Side-chain replacements in a nanobody directed at a tick protein

The target was the AMP-binding enzyme C-terminal domain-containing protein from Ixodidae.

Target sequence: MDNQVVPAEVEEILQQHPDVLQAAVVGIPHAEYGEAARAFVVLKEGVPLTTEAQVESKKRQLMEYMESLVSTPKQLHGGVEFVAAIPQTDTAKHNRRQLREAYLQKTDPESVLKETE

Starting nanobody (VHH), numbered sequentially rather than by an antibody scheme: QVQLVESGGGLVQAGASLRLSCAASGSISKYLIRAMGWYRQAPGKQRELVAAISSYIPITNYADSVKGRFTISRDRAKNMVYLQMNSLKPEDTAVYYCNFGLYGDGKWFDSWGQGTQVTVSS

A model of the two together, with the target as the first chain:
């Protein structure tokens, strides 16, 4: 199924989730779907995420939330990533291009700065 | 450009506590933050990780030598990271550096502060 991602629609539905403060959605290449939606999500304060298991459970919960509300092309087949903040453009808008570029580079070292596993 | 400024260092006696702060300034809002952390370097030694926290969730990693005594935390709204250091020992004497792992200007990179001295006397 080879459909164009419409970020704003997916973002609006995601932001209605009670744990979600902000969401930015980008299209990424996907082997099965051609282009798939990937969500970068800022969770509200107080959502418990201190273990890898809690992180994976929350990602699954958000993916299932979208599955219950939207058709297959609009589902989060590109996955979910949590971020502390959505980076901004020079005009203080969400910088989706930068999010997509960061994801696609795949050069993020799993350095001592990131650790969570 | 991101500038990191550490504060809170000083001279204390063994057993005391200190709280280090790191403020990110400049155009930090233009960058995706992957992780934040504290490193330290004693004279004649290599810089070593002390504590790190993921930028998107508060999952933490500590050097074995500080587990149970040091706590890293952050303030997402203010782009601050903190290191609470309890039960300080002379072996904790070092310059402490703040580090943010960032994506921007087409690449992943690290930004470093200039450091703050912590001296623990016996």
């Amino acid at each position: 199924m080879d459909n164009q991602v419409v970020p704003a629609e997916v973002e609006e539905i995601l932001q209605q989730h009670p744990d979600v403060l902000q969401a930015a959605v980008v299209g990424i290449p996907h082997a099965e779907y051609g282009e798939a939606a990937r969500a970068f999500v800022v969770l509200k304060e107080g959502v418990p995420l201190t273990t890898e298991a809690q992180v994976e459970s929350k990602k699954r919960q958000l993916m299932e939330y979208m599955e219950s509300l939207v058709s297959t092309p609009k589902q989060l087949h590109g996955g979910v990533e949590f971020v502390a903040a959505i980076p901004q453009t020079d005009t203080a808008k969400h910088n989706r291009r930068q999010l997509r570029e960061a994801y696609l580079q795949k050069t993020d070292p799993e350095s001592v700065l990131k650790e969570t596993e | 450009q991101v500038q990191l400024v550490e504060s809170g260092g000083g001279l204390v006696q063994a057993g005391a506590s200190l709280r280090l702060s790191c403020a990110a300034s400049g155009s930090i809002s233009k960058y995706l933050i992957r992780a934040m952390g504290w490193y330290r370097q004693a004279p004649g030694k290599q810089r070593e990780l002390v504590a790190a926290i993921s930028s998107y969730i508060p999952i933490t990693n500590y050097a074995d030598s500080v587990k149970g005594r040091f706590t890293i935390s952050r303030d997402r709204a203010k782009n601050m990271v903190y290191l609470q250091m309890n039960s300080l020992k002379p072996e904790d004497t070092a310059v402490y550096y703040c580090n943010f792992g960032l994506y921007g200007d087409g690449k992943w990179f690290d930004s470093w502060g200039q450091g703050t001295q912590v001296t623990v006397s016996s």

Every structure and binding outcome described here was computed, and none was measured.

Step 1. The binder replacements T60V/Y103S were predicted to diminish binding sharply relative to the parent (the best design so far, here the starting sequence). In CDR3, Y103 had lain against target helix residues Q98, E101, A102 and Q105 and hydrogen-bonded to Q105, whereas T60 in CDR2 had no stable partner. The variant could not be placed reliably. Loss of the aromatic ring was a plausible cause, although the two replacements were not separated.

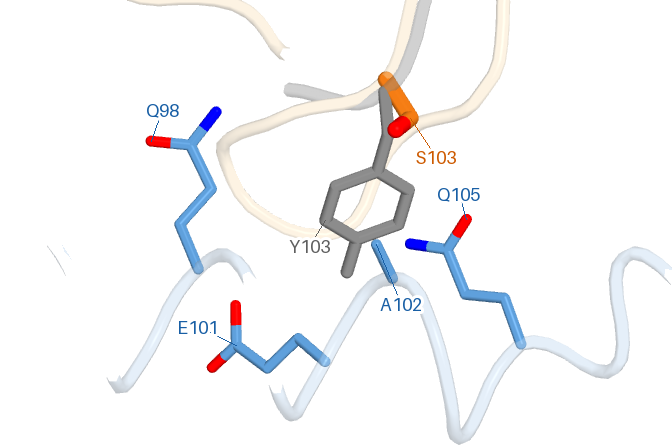
Binder replacement Y103S, with the old side chain in gray, the new one in orange and target residues Q98, E101, A102 and Q105 in blue. Only one of the repeated predictions is pictured each time, with dashes for its possible hydrogen bonds; the description keeps to bonds found in a majority of the models.

Step 2. With P58R/G104W, predicted affinity fell steeply. P58 in CDR2 had rested on target loop residues L49 and T50, and G104 in CDR3 had grazed target Q98. No dependable binding mode emerged. Both replacements added bulk and altered backbone flexibility, so either could have disturbed its loop.

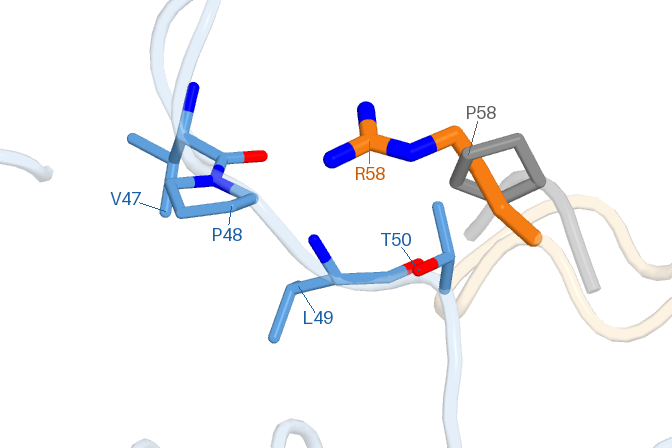
P58R superimposed on the parent's pose, near target V47, P48, L49 and T50.

Step 3. R34W/N61L underperformed the parent in silico by a wide margin. R34 in CDR1 had formed a salt bridge with target D108, while N61 in CDR2 had only brushed target V112. Tryptophan could not supply that charge pairing, but the variant's placement was too uncertain to show which replacement was responsible.

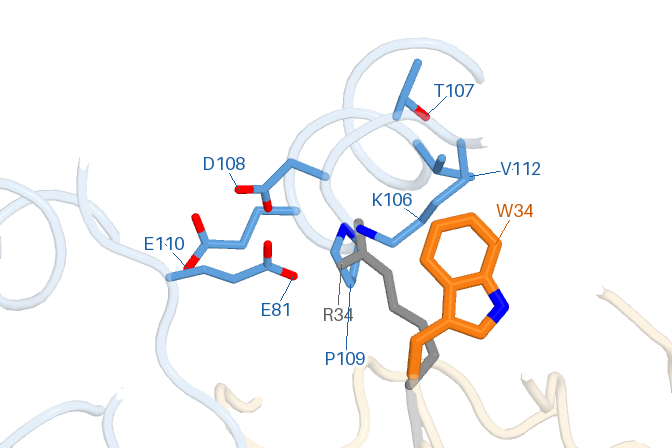
R34W with nearby target residues, including K106, D108, P109 and V112.

Step 4. I57S/Y103W was far inferior by the score. I57 in CDR2 had made a nonpolar contact with target V55, and binder Y103 had fitted along the target helix bearing Q105. The complex was not predicted with confidence. Serine may have been too small and polar for the first site, or tryptophan too large for the second.

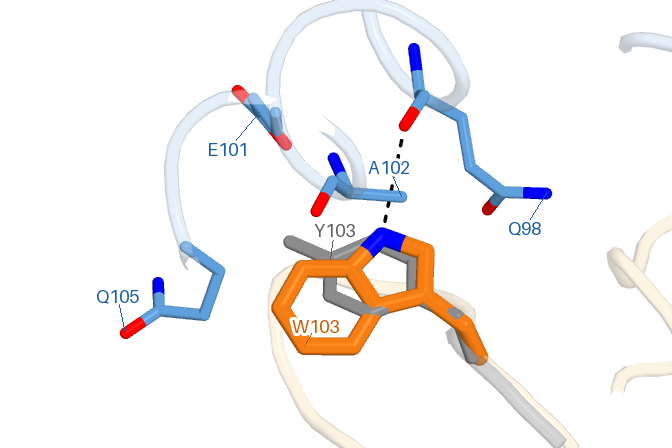
Y103W beside target Q98, E101, A102 and Q105.

Step 5. The single replacement S54R was predicted to boost binding, and this design became the parent. In CDR2, S54 had lacked a consistent partner, whereas arginine formed a salt bridge with target helix residue E52. Binder R34 and W108 lost their packing against target D108, and binder P58 lost its contact with target L49. The new charge pair apparently outweighed those losses.

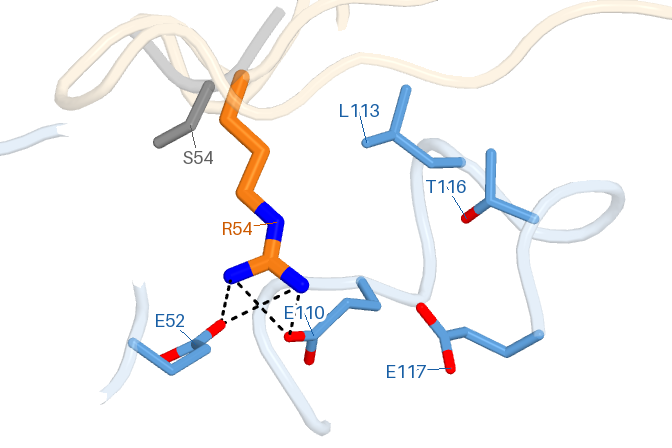
S54R with target E52, E110, L113, T116 and E117.

Step 6. S29D/Y103E was expected to hurt binding severely. S29 in CDR1 had shared a backbone-to-backbone hydrogen bond with target Q88, and binder Y103 had covered a helical patch that included target E101. No reliable pose was obtained. Glutamate at 103 would have traded the ring for a negative charge near that acidic residue, though S29D may also have contributed.

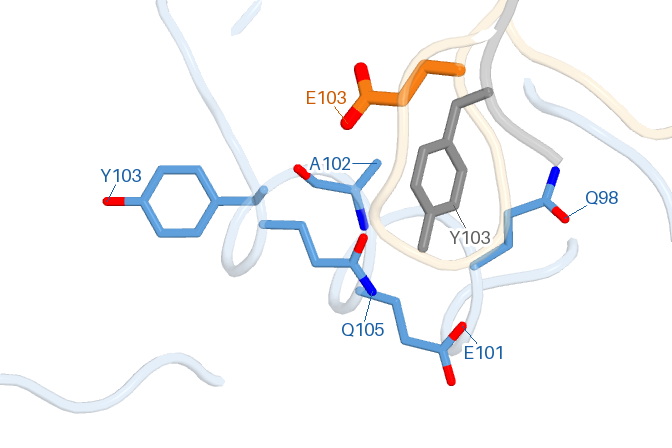
Binder Y103E overlaid on the parent's pose, with the target's Q98, E101, A102, Q105 and its own Y103.

Step 7. Predicted affinity fell with Y56M alone. In CDR2, the tyrosine had contacted both F82 and V83 on a target strand, while methionine retained only F82. The broad, rigid ring probably covered this hydrophobic surface better than a narrow, flexible chain did.

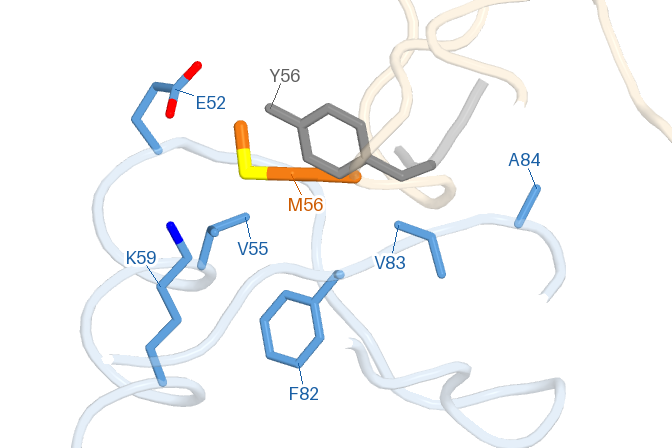
Y56M with surrounding target residues, including V55, F82, V83 and A84.

Step 8. S55K/Y103L greatly underperformed in silico. S55 in CDR2 had made only marginal contact with target A84, whereas binder Y103 had provided both packing and a hydrogen bond. The variant had no trustworthy pose. Leucine lacked the ring and hydroxyl of tyrosine, and lysine added length and charge next to binder Y56, so either might have been costly.

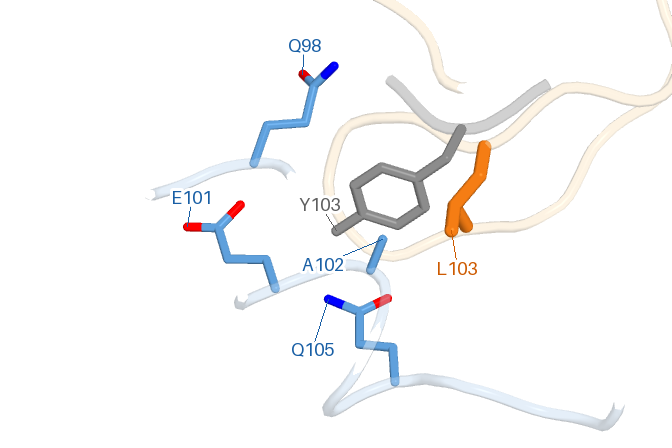
Y103L placed on the parent's pose, beside target Q98, E101, A102 and Q105.

Step 9. For Y31W/L32E in CDR1, predicted affinity fell sharply. Y31 had lightly touched target P87 and Q98, while L32 had sat in a hydrophobic patch formed by target V83, P87 and L99. The new contacts could not be assigned with confidence. Placing a carboxylate in that patch was a likely penalty, but its effect was not separated from that of the tryptophan.

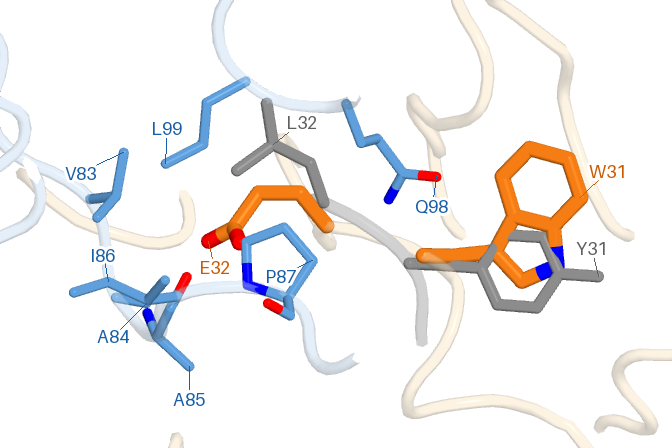
Y31W/L32E superimposed on the parent's pose, with target residues including V83, P87, Q98 and L99.

Step 10. T60G/D110N outperformed the parent in silico, and both replacements were carried forward with S54R. Position 60 had no persistent target contact before or after. In CDR3, position 110 exchanged a glancing contact with target V112 for one with T116. These contacts did not explain the gain, although removing a negative charge near the target's acidic C-terminus may have helped.

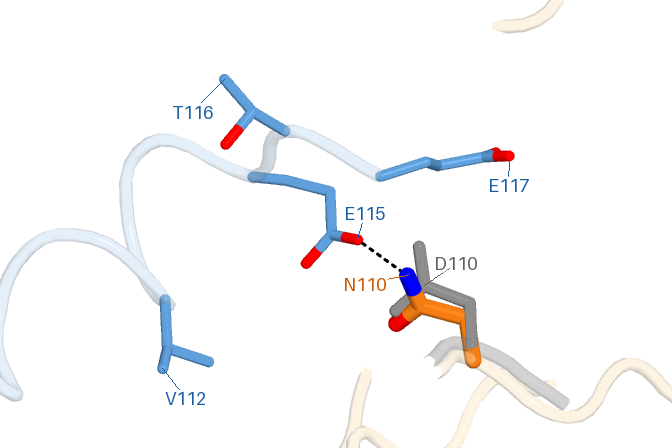
D110N near target V112, E115, T116 and E117.

Step 11. I57V/G101D was superior by the score, and both replacements joined the parent. Valine preserved the contacts that I57 had by then made with target L49 and V55, so a smaller branched side chain appeared sufficient. In CDR3, G101 had no regular partner, and aspartate only skimmed target S111 and V112. The source of the improvement was unclear from such small differences.

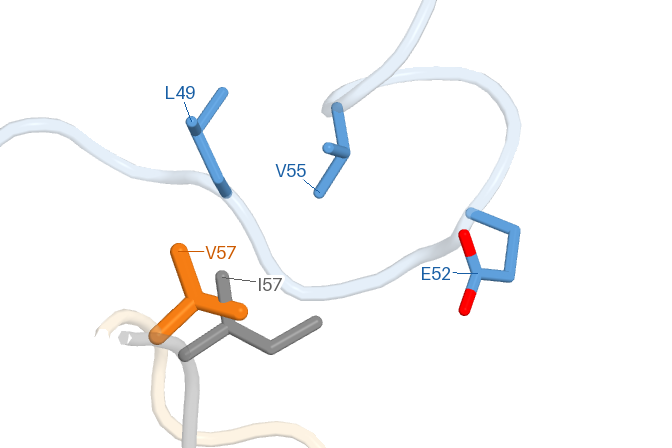
I57V beside target L49, E52 and V55.

Step 12. I53V/R54Y in CDR2 was predicted to diminish binding. Position 53 made no lasting target contact with either side chain. Tyrosine at 54 gave up the salt bridge to target E52 and leaned on target L113 instead, while binder Y56 gained contact with target V55. The added packing seemed not to compensate for the lost charge pair, though an effect of I53V was not excluded.

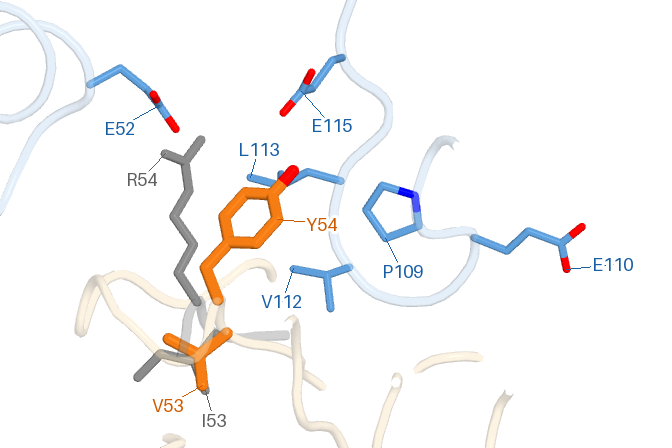
I53V/R54Y with target residues including E52, E110, V112 and L113.

Step 13. On its own, Y103L was far inferior by the score. Leucine still touched target A102 and made a backbone hydrogen bond to target Q98, but the packing against Q98, E101 and Q105 and the hydrogen bond to Q105 disappeared. Binder L32 also lost contact with target L99, and binder W108 lost both its packing and its hydrogen bond at target A102. This isolated replacement suggested that the tyrosine supported neighbouring contacts as well as its own.

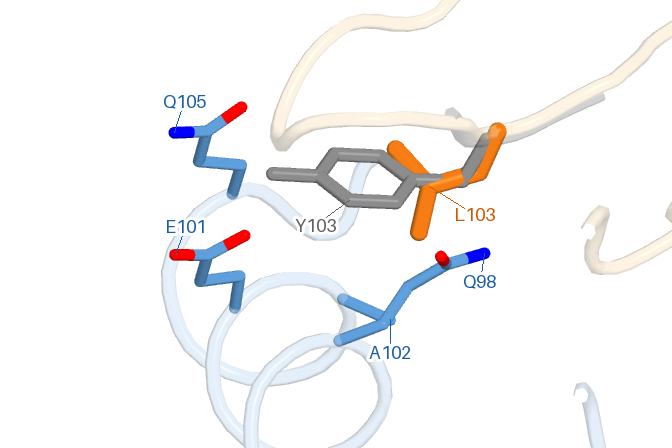
Y103L against target Q98, E101, A102 and Q105.

Step 14. N61S/Y103E was expected to hurt binding greatly. N61 had been in faint contact with target L113, in contrast to the close fit of binder Y103 against the target helix. No convincing pose was found. The result agreed with a need for tyrosine at 103, although the share due to N61S remained unknown.

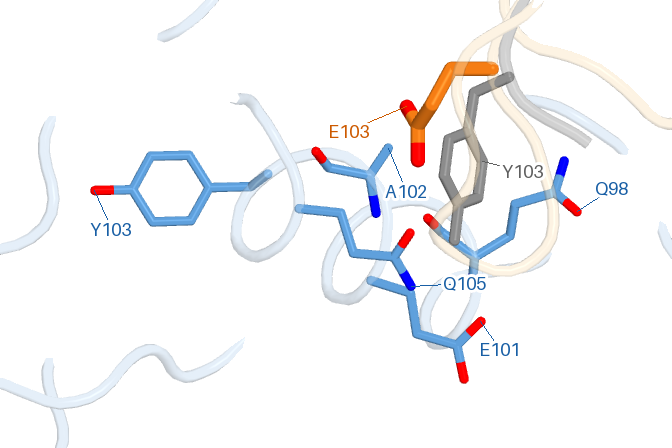
Binder Y103E overlaid on the parent's pose, among target residues Q98, E101, A102, Y103 and Q105.

Step 15. R54S/N110D restored two starting residues, and predicted affinity fell by a large margin. The salt bridge to target E52 vanished, serine found no stable partner, and the binder shifted on the target. Position 110 made no sustained contact in either design. R54 may therefore have helped to hold the orientation, but both replacements also made the binder more negative toward an acidic target.

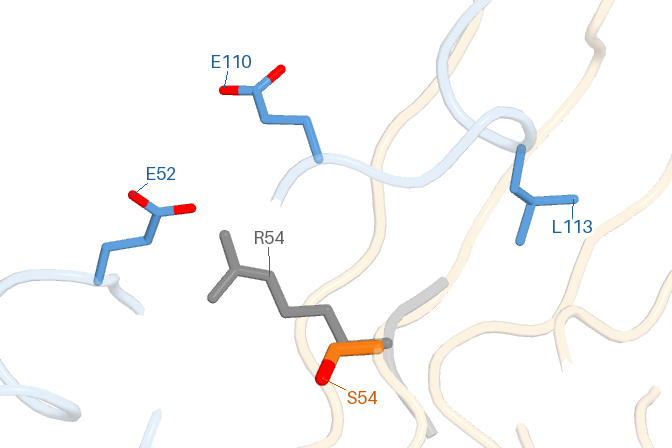
R54S near target E52, E110 and L113.

Step 16. Y31R/D101G underperformed the parent in silico. Like tyrosine, arginine at 31 only grazed target P87 and Q98. Restoring glycine at 101 moved that position's light contacts from target S111 and V112 to V112 and L113. These peripheral changes offered no clear explanation for the decline.

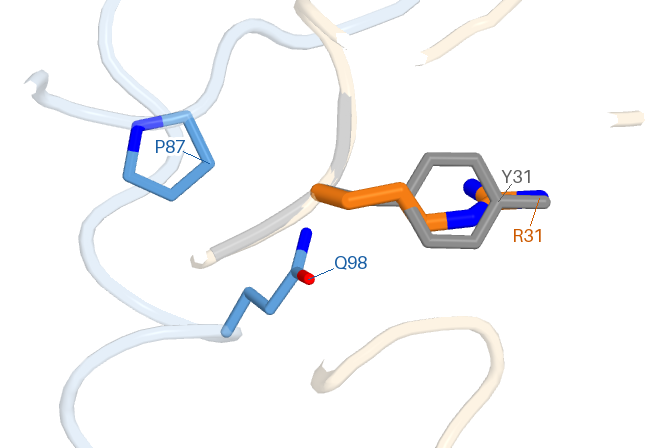
Y31R beside target P87 and Q98.

The best design overall came from step 11 and carried S54R/I57V/T60G/G101D/D110N. It was far superior to the starting nanobody by the score, and its interface was predicted with confidence.

Final sequence: QVQLVESGGGLVQAGASLRLSCAASGSISKYLIRAMGWYRQAPGKQRELVAAIRSYVPIGNYADSVKGRFTISRDRAKNMVYLQMNSLKPEDTAVYYCNFDLYGDGKWFNSWGQGTQVTVSS

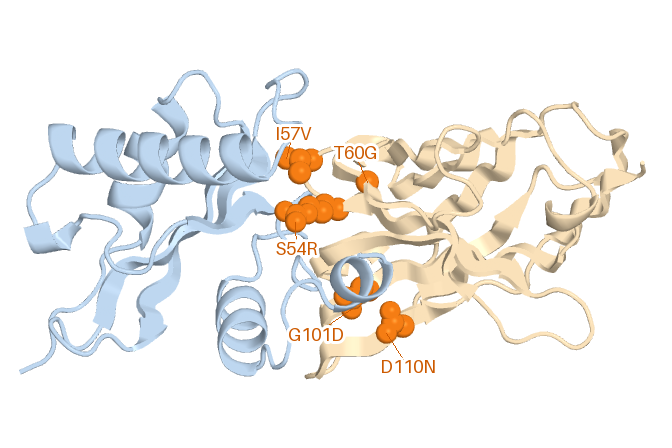
The whole final complex, with the target in pale blue, the binder in pale orange and the side chains that differ from the start as orange spheres.

The predictions favored a binder that engaged this target with all three CDRs. In CDR3, the clearest preference was for tyrosine at 103, lying along the target helix from Q98 to Q105 and hydrogen-bonding to Q105. Binder G106 and W108 added hydrogen bonds to the same helix. In CDR1, nonpolar L32 suited the target patch of V83, P87 and L99. In CDR2, the predictions favored arginine at 54 opposite target E52 and tyrosine over methionine at 56 against target F82 and V83, while either valine or isoleucine at 57 covered target L49 and V55.

Polar contacts completed the final model: binder S29 hydrogen-bonded to target Q88, and binder K30 and framework R76, neither of which was varied, formed salt bridges with target D90 and E45, respectively. Binder G60, D101 and N110 belonged to favorable pairs of replacements but had little target contact, and their individual value was unresolved.

Above all, the predictions argued against replacing binder Y103. Leucine alone was strongly disfavored there, as was every pair containing serine, tryptophan, glutamate or leucine at that position. Designs that removed the positive charge at 54, put an acid at 32, or carried P58R/G104W or R34W/N61L were also expected to bind less well, although that evidence came from paired replacements.